A phenylalanine on one strand of the target, a DUF1905 domain-containing protein from the Parcubacteria group, is touched by all three CDR loops of the starting nanobody. The site around it combines tryptophans, a methionine and several lysines.

Target sequence: MKKVYSFGARVWLWPGIGGWHFVNVPDSISKDIRKNLGKGMIKIFASVGKTKWGTSLFPHKNSKAEFGYLISVKKIIRKKENIFENDTIKVVFNLK

Starting nanobody: QVQLVESGGGLVQAGGSLRLSCTASGRTSDIYAMAWFRQAPGKEREFLATVFYGIGSTYYMDSVKGRFTISRDKGKNTVYLQMDSLKPEDTAVYYCTADDEMTSEFDYWGQGTQVTVSS

Modelled complex:
């Protein structure tokens, strides 16, 4: 049975010219995933609003050098759901 | 949309080196990350390393950190995995994967390339 996670998070811009948008997975969820699956890049099914897509939890150290995961908020998703930088969105995902 | 082809696998003795390549073709302009995984017989696919295409940030699993180096060419279409100080436990099929901004499907995956490290 695949565990489902849900959280709200602020959309932020990856530094550089690509315009890539991410949200941080909360620490409590990241800890649960690390405990059961380790620290690697993990395939997931994600949804925001009415849109679902396949993507990955990307391992990343935050500005405090703490381990965590990022989820990309892809351009096609942002267009469908009218999402912009600094919006707070509700993300639902389960592991692949 | 994106096709990935791995190459550079083979047989090598312990302590040796190999350089794997992964070439992306198709709709590649929106790729924001590429990664390497491996799968040994009877085991689950294991994440090894990733590179983000913006500022070129990398992340490595502890099991390969210091021995493996992920890099990419300036054209964004090819990534490499330089594997040094190889051990028999590195024996696996190595897979390349990519993630991009334009698809609502899972990441693209290559067919894999076999690496065999003899003792």
């Amino acid at each position: 049975m695949k565990k489902v996670y849900s959280f709200g998070a602020r959309v932020w811009l990856w530094p550089g010219i690509g315009g890539w948008h991410f949200v941080n997975v909360p620490d409590s969820i990241s800890k649960d995933i690390r405990k059961n699956l380790g620290k690697g890049m993990i395939k997931i099914f994600a949804s925001v609003g009415k849109t679902k897509w396949g993507t990955s939890l990307f391992p990343h150290k935050n500005s405090k050098a703490e381990f965590g995961y990022l989820i990309s908020v892809k351009k096609i998703i942002r267009k469908k759901e009218n999402i912009f930088e600094n919006d707070t969105i509700k993300v639902v995902f389960n592991l692949k | 949309q994106v096709q990935l082809v791995e190459s550079g696998g083979g047989l090598v003795q312990a302590g040796g080196s190999l350089r794997l390549s992964c070439t992306a073709s198709g709709r590649t302009s929106d790729i924001y990350a590429m990664a390497w995984f491996r799968q040994a017989p009877g085991k689950e696919r294991e994440f090894l390393a990733t590179v983000f295409y913006g500022i070129g940030s990398t992340y490595y699993m502890d099991s390969v950190k210091g021995r493996f180096t992920i890099s990419r060419d300036k054209g964004k279409n090819t990534v490499y995995l330089q594997m040094d100080s190889l051990k028999p436990e590195d024996t696996a099929v190595y897979y390349c994967t990519a993630d991009d901004e334009m698809t609502s499907e899972f990441d693209y995956w290559g067919q894999g390339t076999q690496v065999t490290v003899s003792s």

Residues are numbered sequentially along each chain, with no antibody scheme. That phenylalanine is the target's Phe58. The binder's CDR1 and CDR2 cover it along with target Trp14, Trp20 and Phe22, the framework lies over target Met41, and CDR3 runs along target Lys74 to Ile76. Every structure and outcome here comes from computation, and none from a laboratory measurement. Each step mutates the working design, the best binder so far, and is judged against it.

## Step 1: Asp99 and Met102

With glutamate in place of Asp99 and tyrosine in place of Met102, both in CDR3, the nanobody is predicted to bind better. Asp99 touches target Thr55 and Phe58 and forms a salt bridge with Lys74. The longer Glu99 keeps Thr55 and Phe58, pairs with target Lys43 instead, and hydrogen-bonds to the side chain and backbone of target Ser56. Met102 rests on target Lys75, whereas Tyr102 only grazes Ile76. The contacts point to the glutamate, but neither mutation is tested alone. Both are carried forward.

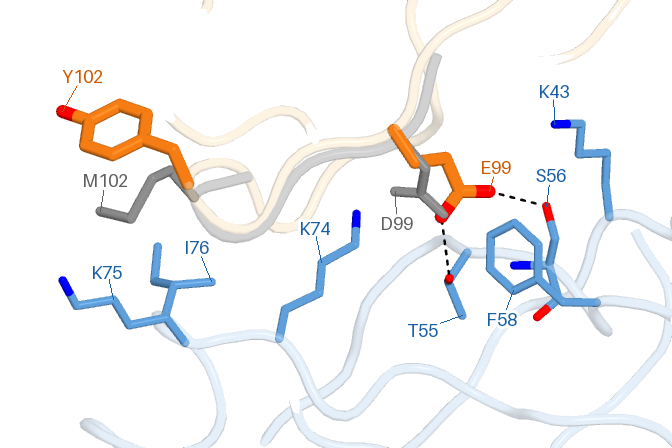
Glutamate in place of Asp99 and tyrosine in place of Met102, old side chains gray and new ones orange, with target Lys43, Ser56, Lys74 and Lys75 in blue. Throughout, dashed lines are the polar contacts of just the one model drawn; a bond that most other predictions lack is treated as absent in the text.

## Step 2: Ser104

Aspartate in place of Ser104 in CDR3 leaves predicted binding about the same. Both residues lie against target Trp53 and bond to target Gly54, backbone to backbone. An added salt bridge to target Lys80 brings no clear benefit, perhaps because water competes for the charges. Serine stays.

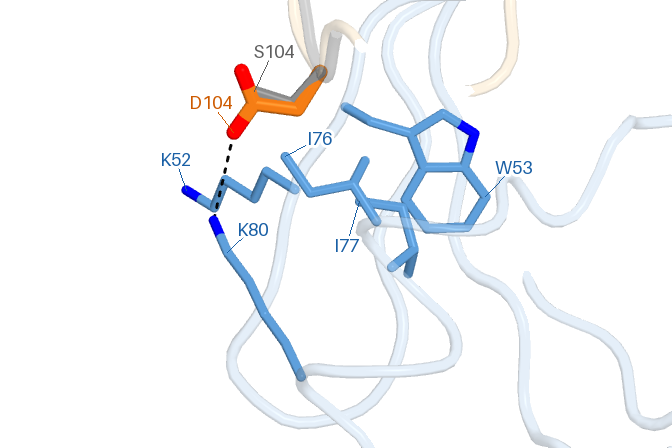
Aspartate in place of Ser104, with target Trp53 and Lys80.

## Step 3: Ser104

With isoleucine in place of Ser104, the design is predicted to bind better. Isoleucine preserves the serine's contacts and also reaches target Ile76, which suggests that a nonpolar side chain spanning Trp53 and Ile76 suits this patch. It joins the working design.

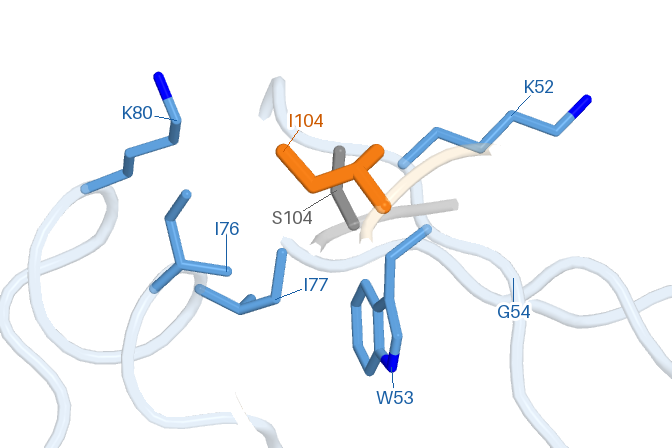
Isoleucine in place of Ser104, with target Trp53, Gly54 and Ile76.

## Step 4: Phe52

Leucine in place of Phe52 in CDR2 makes little difference to predicted binding. Either side chain nestles among target Trp14, Phe22 and Phe58, so this aromatic cluster apparently needs no ring in return. The mutation is not kept.

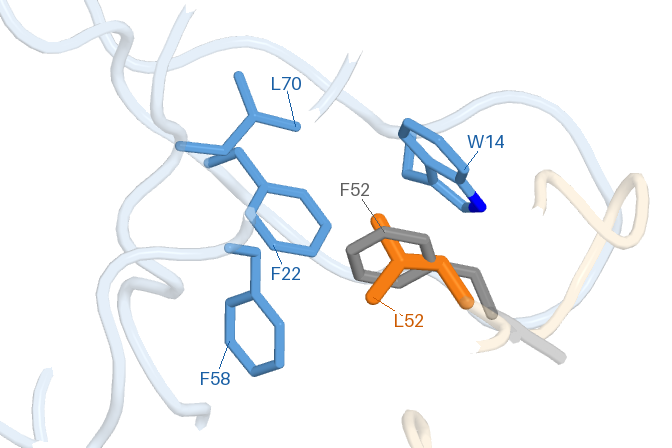
Leucine in place of Phe52, with target Trp14, Phe22 and Phe58.

## Step 5: Ile55 and Tyr59

CDR2 receives phenylalanine in place of Ile55 and arginine in place of Tyr59, and the result is predicted to bind far worse. Position 55 shifts from target Trp14 and Pro15 to Pro15 and Gly16. Arg59 still touches target Pro59 and bonds to its backbone, but loses the tyrosine's contacts with target Lys61 and Phe67. Lost packing may be responsible, as may a positive charge near lysines. Both mutations are dropped.

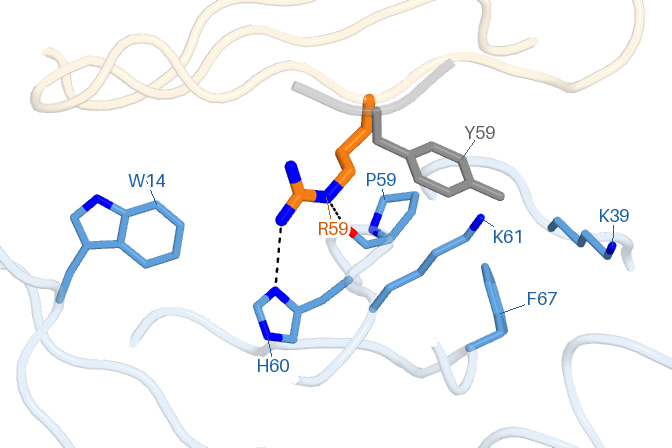
Arginine in place of Tyr59, with target Pro59, Lys61 and Phe67.

## Step 6: Tyr32 and Gly54

Lysine in place of Tyr32 in CDR1 and aspartate in place of Gly54 in CDR2 give a variant predicted to bind worse. Lys32 retains target Trp20 and Ser72 but gives up the ring's contacts with Phe22 and Phe58. Where glycine only brushes target Trp20, Asp54 leans on it and hydrogen-bonds to target Trp14 and the Ile17 backbone, while neighboring CDR2 residues lose contacts. Either change could be costly, and neither is kept.

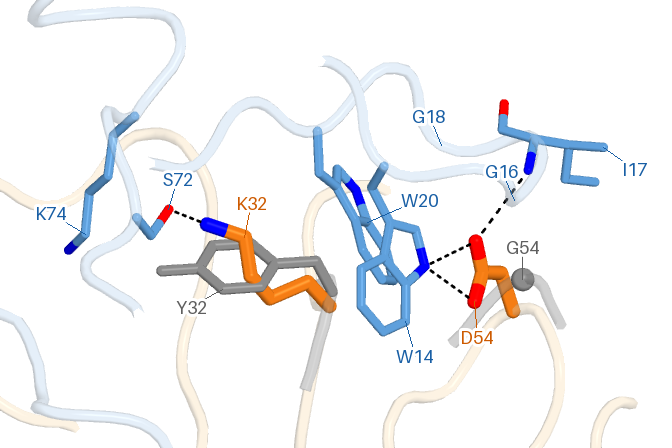
Lysine in place of Tyr32 and aspartate in place of Gly54, with target Trp14, Ile17, Trp20 and Ser72.

## Step 7: Tyr102

With tryptophan in place of Tyr102, predicted binding is essentially unchanged. The larger ring lies along target Lys75, Ile76 and Lys79, where tyrosine makes only glancing contact, but binder Asp100 loses its backbone hydrogen bond to target Lys74. The effects may cancel, and tyrosine remains.

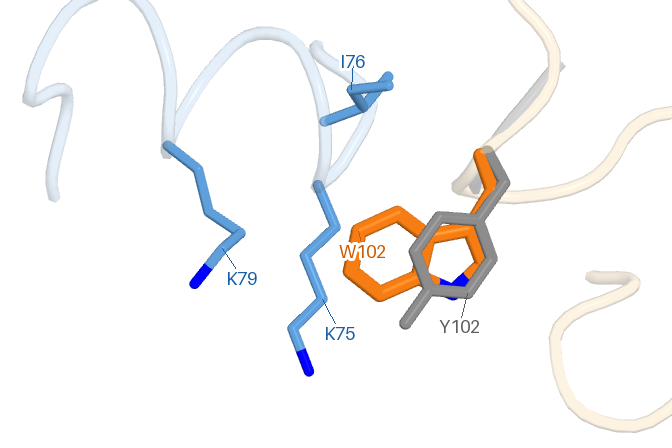
Tryptophan in place of Tyr102, with target Lys75, Ile76 and Lys79.

## Step 8: Tyr32 and Ser57

Lysine in place of Tyr32, now paired with leucine in place of Ser57 in CDR2, yields a design predicted to bind worse. Leu57 touches target Trp14 as serine does. Lys32 bonds to the target's Gly18 backbone and stays on Trp20, but leaves Phe22, Phe58 and Ser72. The parallel with step 6 suggests that the tyrosine ring matters, though neither step isolates it. The pair is discarded.

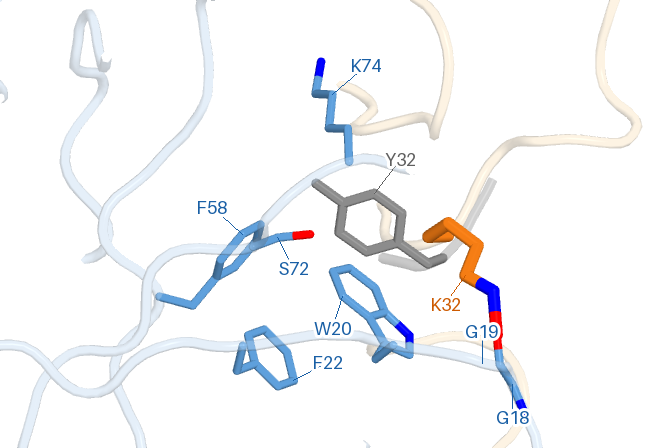
Lysine in place of Tyr32, with target Gly18, Trp20, Phe22 and Phe58.

## Step 9: Asp100

Given tyrosine in place of Asp100 in CDR3, the nanobody is predicted to bind worse. The backbone hydrogen bond to target Lys74 survives, but binder Glu99 loses its bond to the target's Ser56 backbone. Despite some new contacts elsewhere, the bulky ring may unsettle the loop. Aspartate is retained.

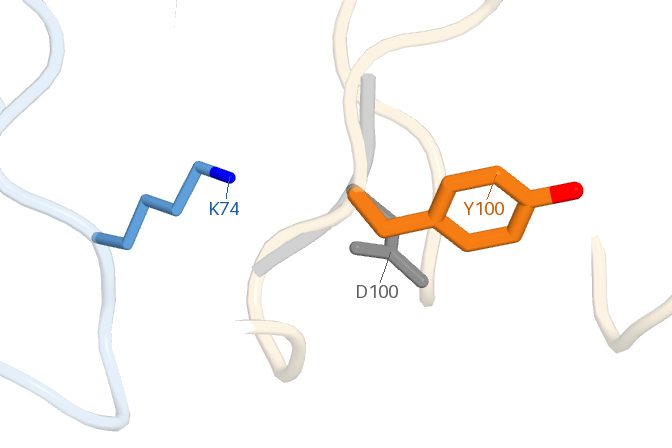
Tyrosine in place of Asp100, with target Lys74.

## Step 10: Gly54 and Glu99

Alanine in place of Gly54 and proline in place of Glu99 produce a design predicted to bind far worse. Ala54 touches target Trp14, while Pro99 keeps none of the glutamate's hold on target Lys43, Thr55, Ser56 and Phe58. Proline has no carboxylate and constrains the backbone, making it the likelier cause, although alanine may contribute. Neither is adopted.

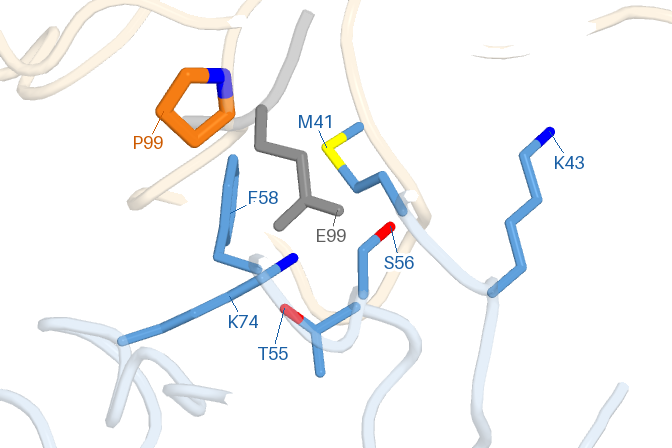
Proline in place of Glu99, with target Lys43, Thr55, Ser56 and Phe58.

## Step 11: Asp100

With glutamate in place of Asp100, the variant is predicted to bind worse. Both the charge and the backbone bond to target Lys74 persist, so the contacts do not explain the result. Taken with step 9, it hints that the loop prefers a short side chain here. Asp100 stays.

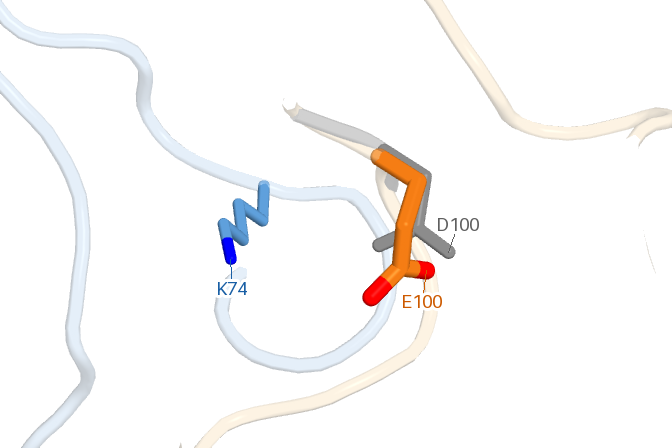
Glutamate in place of Asp100, with target Lys74.

## Step 12: Tyr102

Phenylalanine in place of Tyr102 has no clear effect on predicted binding. Its ring settles against target Lys75, which the tyrosine only skims, and the hydroxyl seems dispensable. The working design is unchanged.

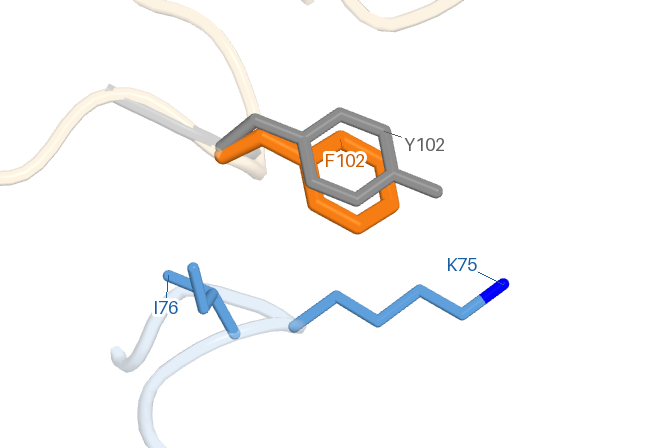
Phenylalanine in place of Tyr102, with target Lys75 and Ile76.

## Step 13: Thr50 and Phe52

When CDR2 carries leucine in place of Thr50 and methionine in place of Phe52, the design is predicted to bind better. Thr50 scarcely reaches target Met41, whereas Leu50 presses against target Phe58 and Pro59. Met52 keeps the phenylalanine's partners, target Trp14, Phe22 and Phe58. Fuller nonpolar cover of Phe58 is a plausible reason, with flexible methionine perhaps making room for leucine. Both enter the working design, their separate shares unknown.

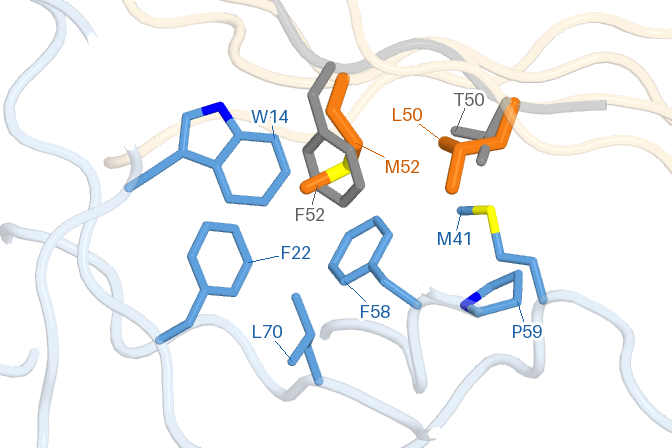
Leucine in place of Thr50 and methionine in place of Phe52, with target Trp14, Phe22, Phe58 and Pro59.

## Step 14: Tyr102 and Ile104

Isoleucine in place of Tyr102 and valine in place of Ile104 leave predicted binding roughly level. By now Tyr102 hydrogen-bonds to target Lys75 and touches Ile76, and Ile102 only brushes them. Val104 keeps target Trp53 but falls short of Ile76. A salt bridge gained between binder Asp30 and target Lys75 may compensate, or the Ile76 contact may matter less than step 3 suggests. Neither mutation is kept.

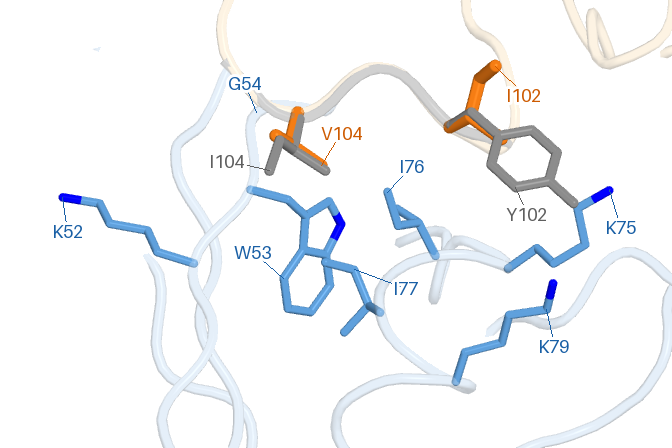
Isoleucine in place of Tyr102 and valine in place of Ile104, with target Trp53, Lys75 and Ile76.

## Step 15: Ala35 and Gly54

With tryptophan in place of Ala35 in CDR1 and serine in place of Gly54, the nanobody is predicted to bind far worse. Ser54 meets target Trp20 and bonds to the Pro15 backbone. Trp35 touches target Met41 as alanine does, but binder Phe37 loses Met41, and binder Thr97 and Glu99 lose their bonds to target Lys43. This looks like crowding by the large ring, though serine cannot be cleared. Both are dropped.

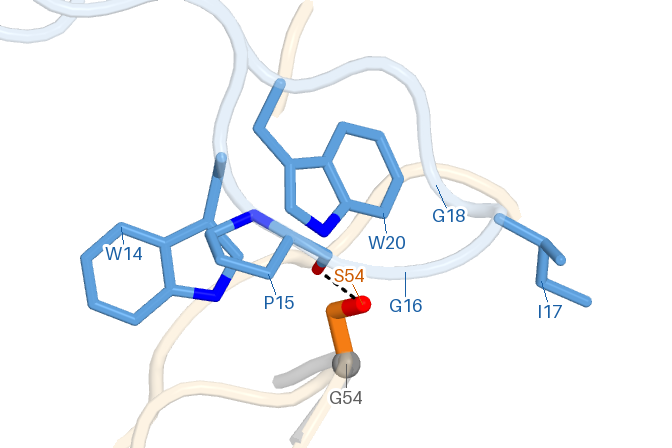
Serine in place of Gly54, with target Trp14, Pro15 and Trp20.

## Step 16: Glu99

Asparagine in place of Glu99 gives a design predicted to bind far worse. The complex cannot be modelled reliably, so there are no new contacts to read. A shorter, neutral amide cannot form the salt bridge with target Lys43 and probably struggles to reproduce the bonds to Thr55 and Ser56. Glutamate remains.

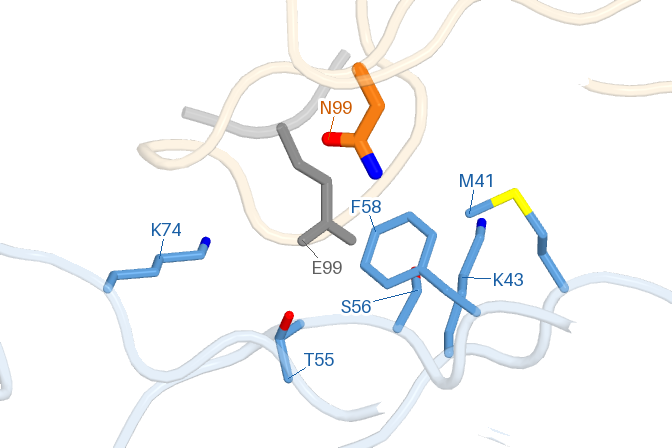
Asparagine in place of Glu99, with target Lys43, Thr55 and Ser56.

## Step 17: Ser57 and Ile104

Carrying phenylalanine in place of Ser57 and leucine in place of Ile104, the variant is predicted to bind far worse. In the working design, Ser57 lies against target Trp14, and Ile104 against target Trp53 and Ile76. The variant's placement is too uncertain to show whether added bulk at 57 or altered branching at 104 is responsible. It is set aside.

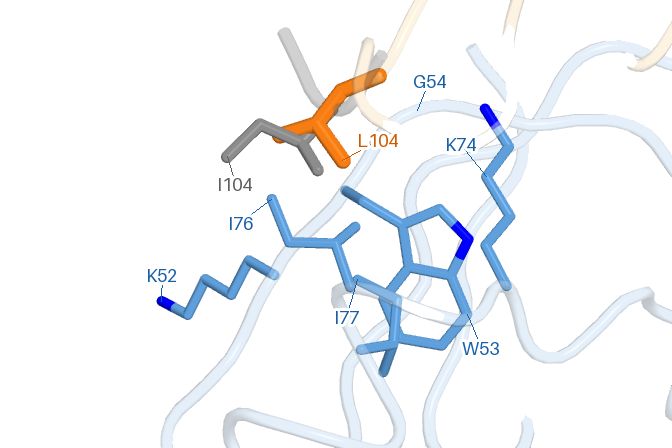
Leucine in place of Ile104, with target Trp53 and Ile76.

## Step 18: Tyr53 and Asp107

Phenylalanine in place of Tyr53 in CDR2 and glycine in place of Asp107 in CDR3 hardly alter predicted binding. Phe53 keeps the contact with target Trp20 and the backbone bond to target Trp14. Gly107 gives up a contact with target Lys43 and a salt bridge to Lys96, perhaps offset by new packing from binder Phe106. Neither is carried forward.

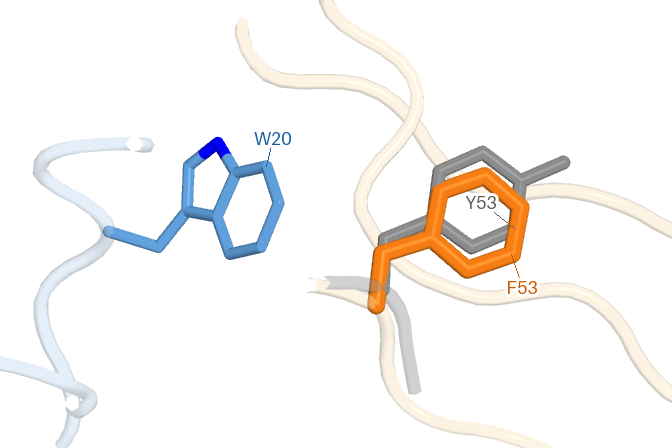
Phenylalanine in place of Tyr53, with target Trp20.

## Step 19: Tyr53

With glutamate in place of Tyr53, the design is predicted to bind about equally well. Glu53 still lies against target Trp20 and keeps the backbone bond to target Trp14, so these contacts seem to depend little on the kind of side chain. Tyrosine stays.

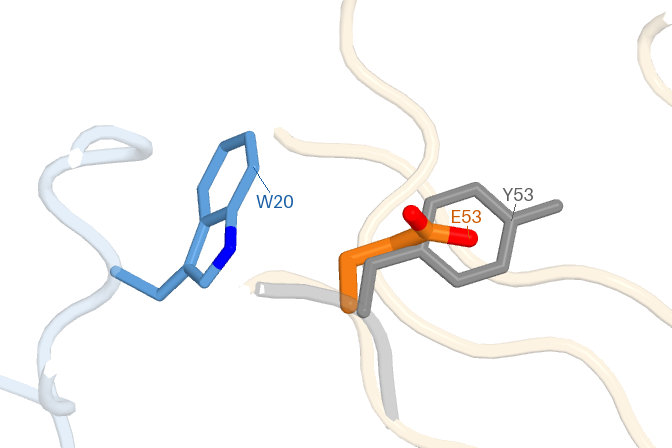
Glutamate in place of Tyr53, with target Trp20.

## The resulting design

The best design overall comes from step 13 and is predicted to bind far better than the start, with a confidently modelled interface. Its new residues are Leu50, Met52, Glu99, Tyr102 and Ile104.

Final nanobody: QVQLVESGGGLVQAGGSLRLSCTASGRTSDIYAMAWFRQAPGKEREFLALVMYGIGSTYYMDSVKGRFTISRDKGKNTVYLQMDSLKPEDTAVYYCTAEDEYTIEFDYWGQGTQVTVSS

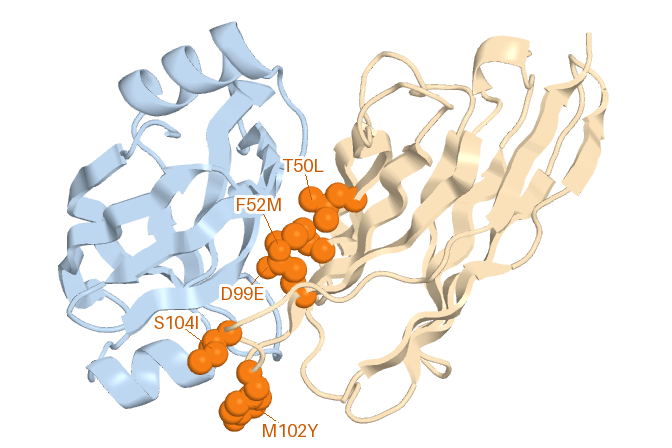
The whole final complex, with the target pale blue, the binder pale orange and the side chains that differ from the start as orange spheres.

## What this target wants

The predictions favor nonpolar cover around target Phe58, supplied by binder Tyr32, Leu50 and a hydrophobic residue at 52 that need not be aromatic. Beside this they favor glutamate at binder position 99, joining target Lys43, Thr55 and Ser56. The rest of CDR3 holds on largely through backbone hydrogen bonds, with Asp100 preferred, Glu101 paired with target Arg78, and a beta-branched nonpolar residue at 104 against target Trp53. Binder positions 53 and 102 accept varied side chains.

The clearest things to avoid are asparagine at binder position 99 and a larger residue at 100. Paired mutations also caution against proline at 99, lysine at 32, arginine at 59, bulky rings at 35, 55 or 57, leucine at 104 and replacement of the binder's Gly54, although none of these is isolated. An extra contact alone is no guarantee of a gain, and the favored designs add packing while leaving the Glu99 network and the cover over the target's aromatic cluster intact.